Mutations in a minibinder against a DUF2147 domain-containing protein

The target is a DUF2147 domain-containing protein from Fulvitalea axinellae.

Target sequence: MRNFLSVFFVLFASVSFAGNPKSKGIAGQWDIKGQNYTAIYQMDAYRGKYYGRLIEYTQAGKTIKGGKEDYFISDVQKSKGGGFIGKFYTPDGKEHKFTLTWKSDTELEAKIDIGGKISVEQWTKRK

Starting binder sequence: MRSRRARYRARRGRPPMGGGVLSLAKDEELADKYFDILVRYYAAPIEELDALSRQLIAAFEEILAAASQ

All structures and all effects on binding described here are computed predictions, not measurements.

The first variant changes the binder's phenylalanine 35 to leucine and phenylalanine 60 to tyrosine. Phe35, in helix 2, rests on target residues Tyr57, Thr58, Gln59, Lys62 and Ile64; Phe60, in helix 3, on Thr90, Pro91, Asp92 and Ile114. With both mutations in place, the target is predicted to be engaged less well than by the starting design, which remains the baseline. No reliable pose emerges, and either the lost ring or the added hydroxyl could be responsible.

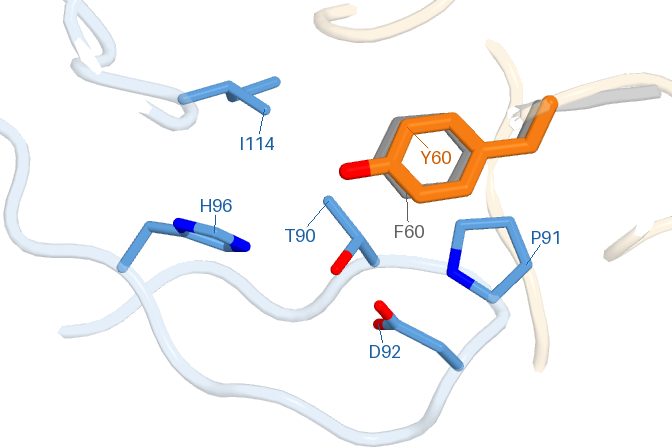
Phenylalanine 60 to tyrosine near target Thr90, Pro91, Asp92 and Ile114, with the old side chain gray, the new one orange and target residues blue. Only one of the repeated predictions is pictured each time, with dashes for its possible hydrogen bonds; the description keeps to bonds found in a majority of the models.

Serine 3 to phenylalanine and arginine 7 to aspartate alter the binder's N-terminal end, where Ser3 has no stable contact and Arg7 grazes the target's Tyr71. The pair is expected to leave binding about as it is, and the baseline stands. Phe3 reaches target Asp44, Tyr46 and Tyr71, while Asp7 holds nothing, so added contact need not bring a gain.

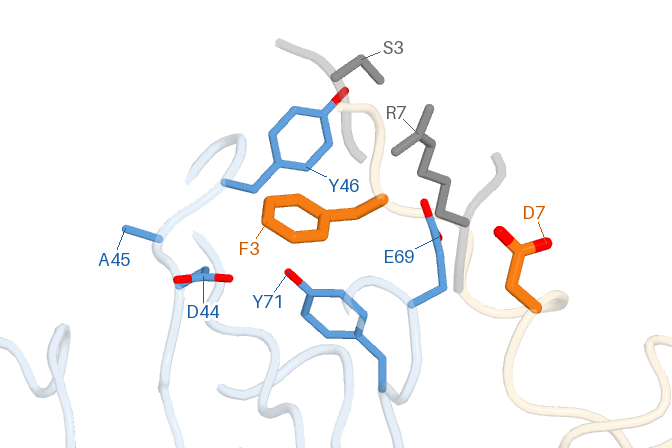
Serine 3 to phenylalanine and arginine 7 to aspartate near target Asp44, Tyr46 and Tyr71, with the old binder overlaid on the new pose.

Glycine 19 to lysine falls in the binder's long loop, where the glycine backbone hydrogen-bonds to target Tyr37 and Tyr41. The models suggest that this variant binds worse, and it is dropped. Its placement is uncertain; a long, charged side chain probably suits these aromatic surroundings poorly.

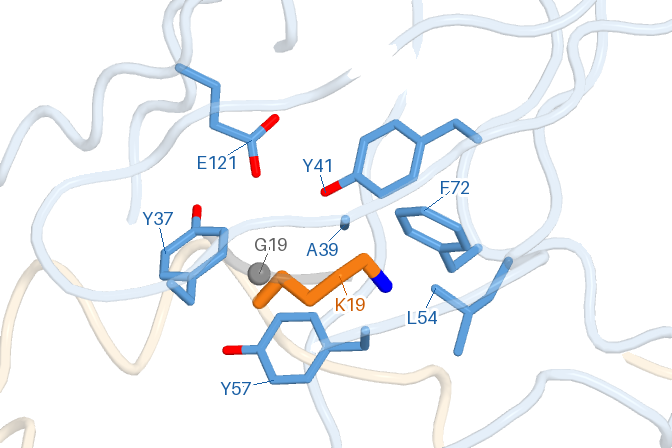
Glycine 19 to lysine near target Tyr37, Tyr41, Leu54 and Tyr57.

Isoleucine 57 to aspartate replaces a helix 3 residue lying against the target's Pro91 and Asp92. The target is predicted to be held less well than by the baseline, which is kept. No dependable pose is found, perhaps because the mutation removes nonpolar cover from the proline and brings a negative charge near Asp92.

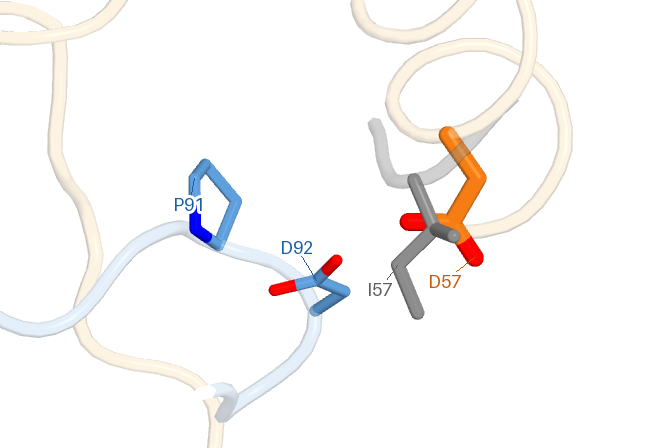
Isoleucine 57 to aspartate near target Pro91 and Asp92.

Arginine 14 to leucine is paired with alanine 31 to serine. Arg14, in the loop, has no lasting contact, and Ala31, in helix 2, only brushes target Asn36 and Gln59. Their computed effect is to strengthen binding, and both enter the baseline. Ser31 hydrogen-bonds to those two amide-bearing residues, while Leu14 stays unengaged. The pose shifts, with binder Ser23 gaining a bond to the backbone of target Val120 and Gly19 losing its bond to Tyr41. The serine hydroxyl is an attractive explanation, but it is not tested alone.

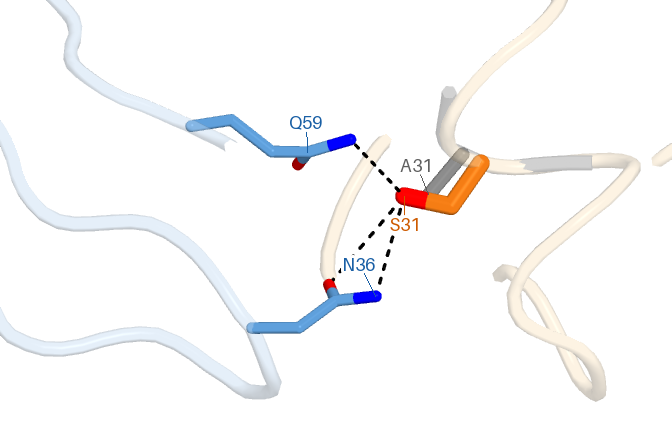
Alanine 31 to serine near target Asn36 and Gln59, with the old binder overlaid on the new pose.

Glycine 19 to valine comes with tyrosine 34 to methionine. The Gly19 backbone now bonds to target Tyr37 and Tyr57, and Tyr34, in helix 2, lies on Pro91. This binder is modelled as binding better and becomes the baseline. Val19 packs against target Leu54 and Tyr57, and Met34 keeps the proline contact. Binder Val21 gains Phe88 and Ile114, and Gly20 bonds to Tyr37, which Leu22 and Ser23 release. A compact nonpolar group may fit where lysine does not, although the two mutations share the result.

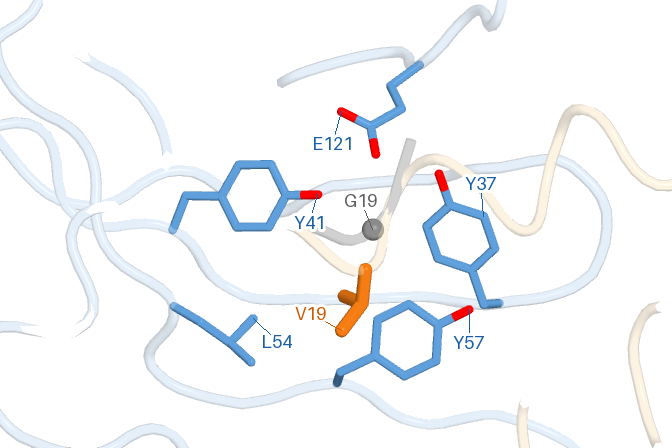
Glycine 19 to valine near target Tyr37, Tyr41, Leu54 and Tyr57.

Alanine 10 to serine affects a helix 1 position with no regular target partner. With it in place, predicted engagement falls below the baseline's, and alanine is kept. Ser10 touches target Glu69, but the pose moves and binder Pro15 leaves Gly93. Serine's lower helix propensity may contribute.

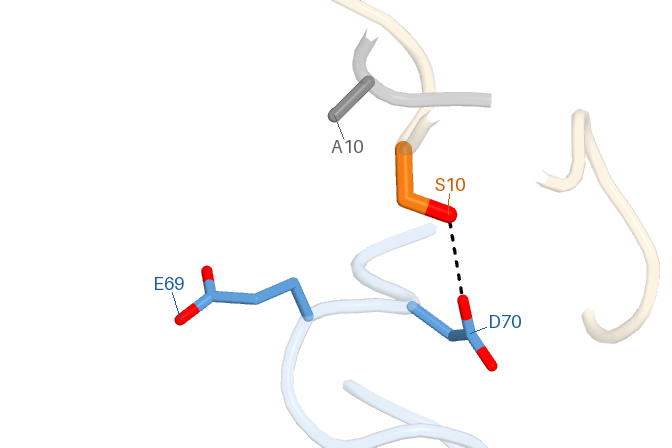
Alanine 10 to serine near target Glu69 and Asp70, with the old binder overlaid on the new pose.

Aspartate 36 to glutamate and phenylalanine 60 to valine alter a helix 2 salt bridge to target Lys62 and the ring covering Thr90, Pro91 and Asp92. Together they are predicted to weaken binding greatly, and neither is retained. The complex cannot be placed reliably. Glutamate preserves the charge whereas valine removes considerable surface, making position 60 the likelier, though unproven, cause.

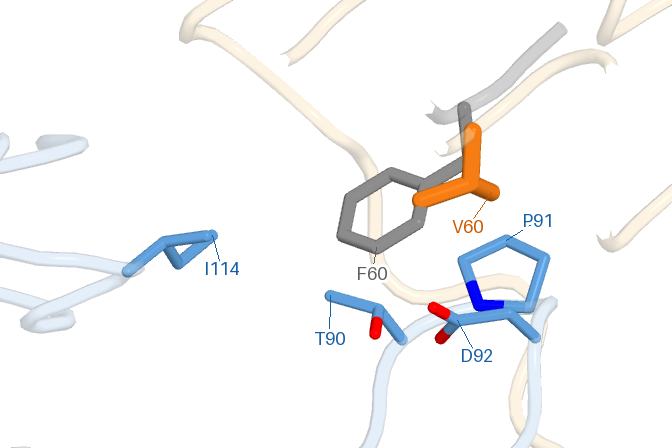
Phenylalanine 60 to valine near target Thr90, Pro91, Asp92 and Ile114.

Serine 31 to valine and tyrosine 42 to lysine both lie in helix 2. Ser31 bonds to target Asn36 and Gln59, and Tyr42 rests on Leu54, Ile64 and Lys65. The variant is expected to bind far worse and is set aside. No trustworthy pose results. Valine cannot make the hydroxyl's bonds, and lysine puts a charge near nonpolar residues and another lysine, so either could matter.

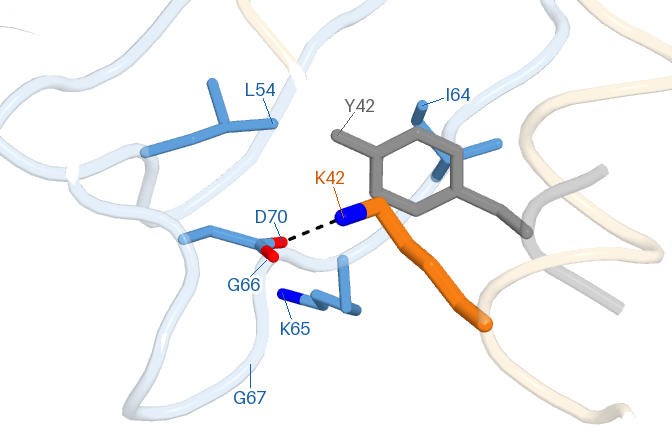
Tyrosine 42 to lysine near target Leu54, Ile64 and Lys65.

Glutamate 29 to proline changes a helix 2 residue that makes no consistent contact. The target is engaged less well in the prediction, so the baseline stays. In a shifted pose, Pro29 meets target Gln59, binder Leu30 meets Tyr57 and Gln59, and binder Tyr41 bonds to Asp70. The loop, however, loses its contacts from Gly18 to Tyr89, Val19 to Tyr57 and Gly20 to Tyr37. Proline's constrained backbone may reposition the helix at the loop's expense.

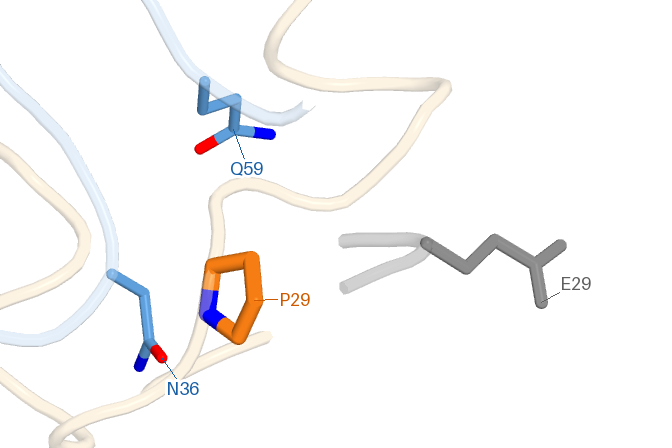
Glutamate 29 to proline near target Asn36 and Gln59, with the old binder overlaid on the new pose.

Phenylalanine 35 to tyrosine is combined with tyrosine 42 to histidine. Phe35 covers target Tyr57, Gln59, Lys62 and Ile64, and Tyr42 covers Leu54, Ile64 and Lys65. The computed effect is a large weakening, and both are discarded. Tyr35 keeps its packing and adds hydrogen bonds to the backbone of Tyr57 and Lys62, while His42 retains only Ile64. Lost coverage at position 42 may outweigh the new bonds, or the hydroxyl may itself be costly to bury.

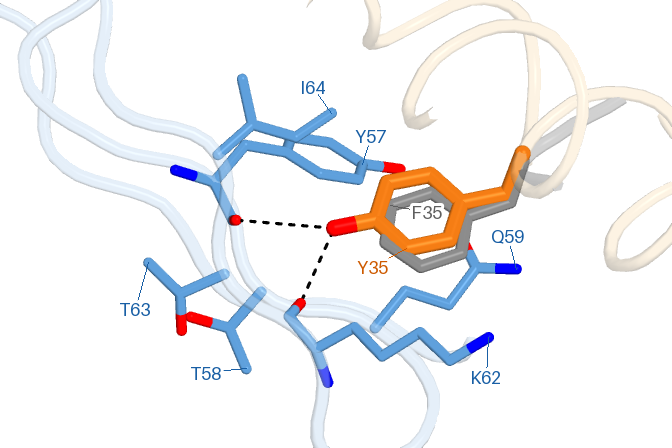
Phenylalanine 35 to tyrosine near target Tyr57, Gln59, Lys62 and Ile64.

Arginine 9 to phenylalanine replaces a helix 1 residue in marginal contact with target Pro91. The binder is predicted to bind much worse, and arginine stays. No pose is well supported, and so slight an original contact does not explain the size of the loss.

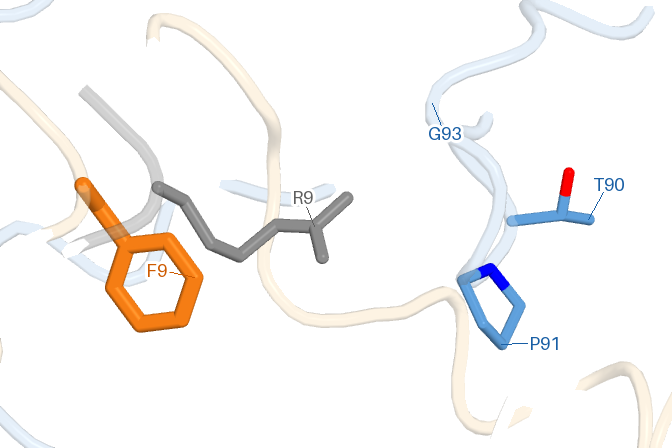
Arginine 9 to phenylalanine near target Thr90, Pro91 and Gly93, with the variant overlaid on the earlier pose.

Proline 16 to glycine accompanies serine 31 to alanine. Pro16, in the loop, sits against the target's Phe8 and Tyr71, and Ser31 bonds to Asn36 and Gln59. Modelled engagement is far poorer than the baseline's, and neither is adopted. The pose is left unresolved. Earlier baselines tolerate Ala31, which casts suspicion on a more flexible loop, but the two effects are not separated.

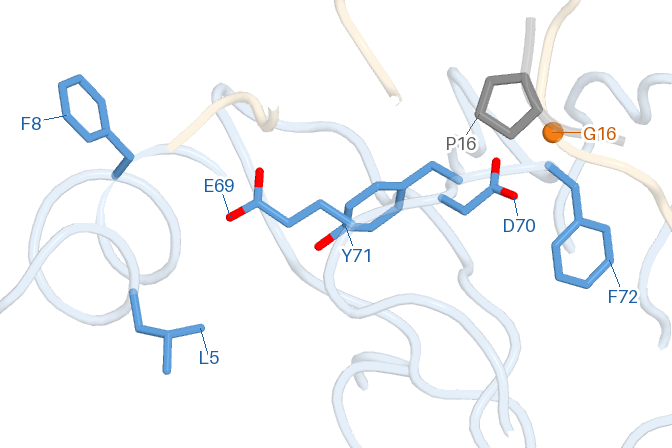
Proline 16 to glycine near target Phe8, Asp70 and Tyr71.

Leucine 22 to glutamate changes a loop residue that leans on target Tyr57. The mutation is predicted to strengthen binding and joins the baseline. Glu22 still packs on Tyr57, now hydrogen-bonds to it, and also reaches Gln59. Elsewhere, binder Ser3, Val21 and Phe60 gain target Lys68, Pro91 and Ile114, respectively, while Gly20 and Ser23 lose bonds to Tyr37 and Ser119. Glutamate probably suits the site because its methylenes preserve packing while its carboxylate accepts a hydrogen bond.

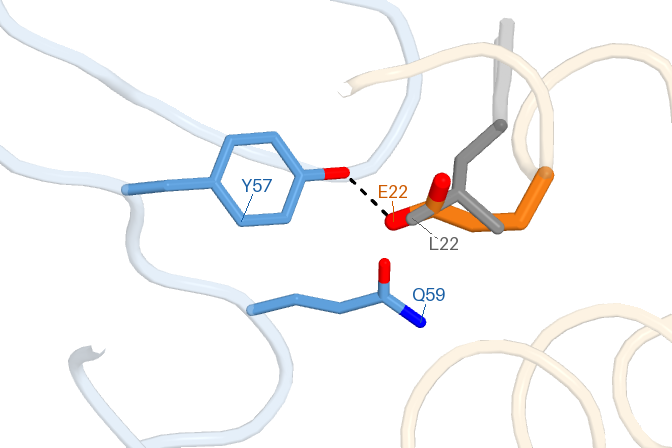
Leucine 22 to glutamate near target Tyr57 and Gln59.

Methionine 17 to valine alters the loop residue resting on target Pro91. This variant is expected to bind worse and is not kept. Val17 only skims target Phe72 and Tyr89, and although binder Val19 gains Tyr41 and Phe72, Glu22 loses Gln59. Valine seems too short to reach the proline.

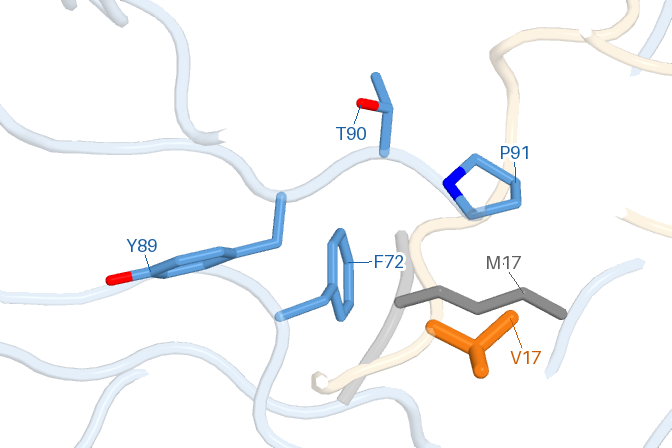
Methionine 17 to valine near target Phe72, Tyr89 and Pro91.

Arginine 40 to glutamate reverses a charge in helix 2, at a position without a persistent target contact. The target is predicted to be engaged less well, and the baseline is unchanged. Glu40 has no partner either, so direct contacts do not account for the result.

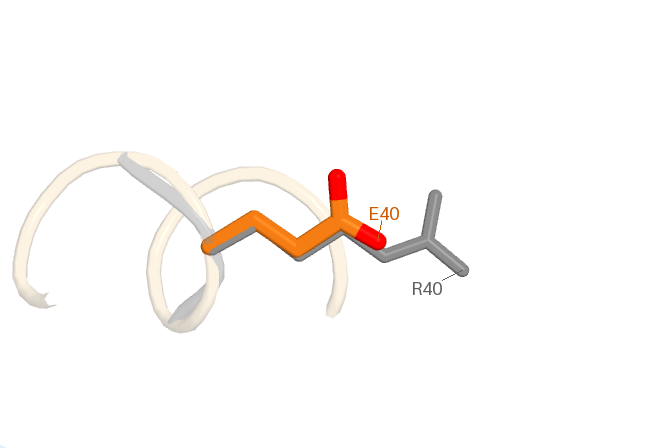
Arginine 40 to glutamate, with no target residue close enough to be drawn.

Methionine 34 to tyrosine restores the starting residue where Met34 now only grazes target Pro91. Its computed effect is to strengthen binding, and it is carried forward. Tyr34 packs on the proline, binder Val19 gains Tyr41, and Ser23 recovers its bond to Ser119, although Ser3 loses its Lys68 bond and Glu22 its packing on Tyr57. A flat ring probably covers proline better than a flexible chain. This also hints that Val19 drove the earlier joint gain, albeit in a different background.

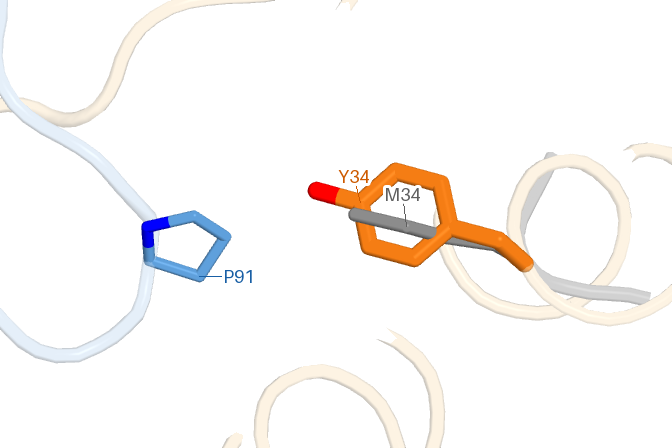
Methionine 34 to tyrosine near target Pro91.

Valine 19 to phenylalanine and valine 21 to leucine enlarge two loop residues, the former touching target Tyr41, Leu54 and Tyr57 and the latter Phe88. The models have this binder binding far worse, and both valines stay. Phe19 trades Tyr41 for Phe72, and Leu21 adds Thr90 and Pro91. However, binder Pro16, Leu24 and Leu38 lose Asp70, Lys117 and Tyr57, respectively, suggesting that extra bulk at one or both sites unseats other parts of the interface.

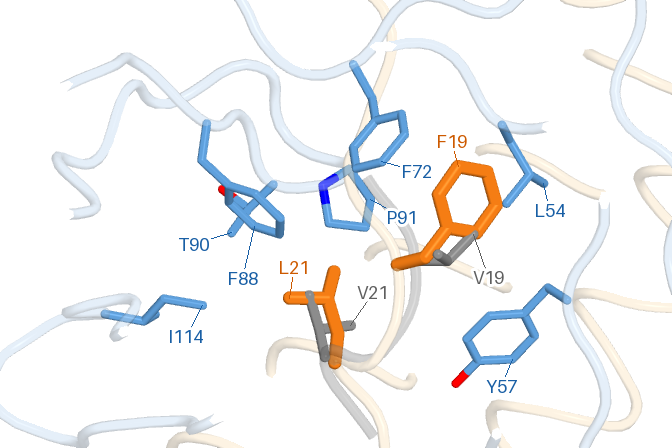
Valine 19 to phenylalanine and valine 21 to leucine near target Leu54, Tyr57, Phe72, Phe88 and Pro91.

Tyrosine 8 to arginine changes a helix 1 residue with no sustained target contact. Predicted engagement is far below that of the baseline, which is retained. Arg8 is equally unengaged, but the pose shifts: binder Ser3 and Arg9 lose hydrogen bonds to Asp70 and the Pro91 backbone, and Pro15 leaves Tyr89. Tyr8 may help organize this part of the binder.

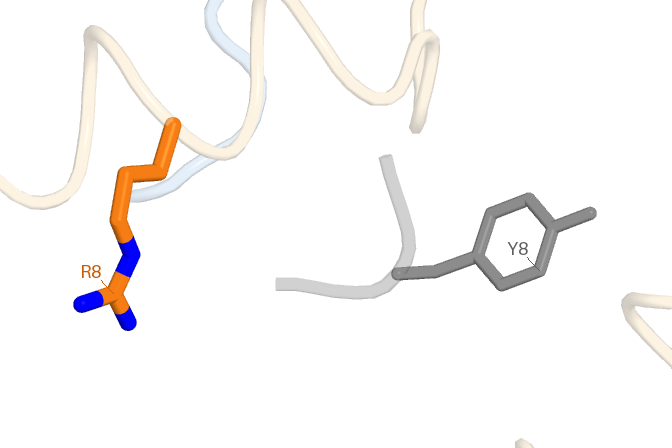
Tyrosine 8 to arginine, with the old binder overlaid on the new pose and no target residue close enough to be drawn.

The best design overall carries arginine 14 to leucine, glycine 19 to valine, leucine 22 to glutamate and alanine 31 to serine. It is predicted to bind far better than the starting design, with a confidently modelled interface.

Final binder sequence: MRSRRARYRARRGLPPMGVGVESLAKDEELSDKYFDILVRYYAAPIEELDALSRQLIAAFEEILAAASQ

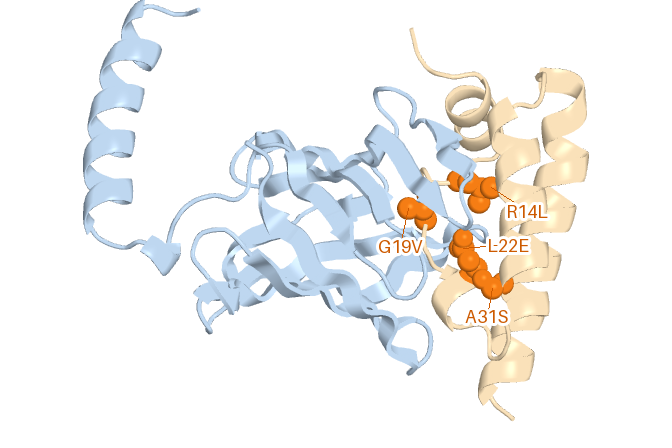
The final complex, with the target pale blue, the binder pale orange and side chains that differ from the start as orange spheres.

The predictions favor a binder that covers two target regions, with its loop fitted against both. Around target Pro91, they favor a long Met17, an aromatic Tyr34, a nonpolar Ile57 and, on evidence from paired mutations, Phe60. Along target Leu54, Tyr57 and Ile64, they favor a compact Val19 and the rings of Phe35 and Tyr42, again judged largely from pairs. The preferred polar groups have partners: Glu22 bonds to target Tyr57, Ser31 to Asn36 and Gln59, and Asp36 pairs with Lys62. The loop is further held by Gly18 bonding to the backbone of target Tyr89 and Val21 resting on Phe88.

The predictions disfavor lysine at binder position 19, aspartate at 57, valine at 17, proline at 29 and enlarging positions 19 and 21 together. They also favor keeping Tyr8, Arg9, Ala10 and Arg40, whose replacement is costly despite little or no direct contact when tested. New contacts offer no predicted advantage in themselves, particularly when they displace those already holding the loop.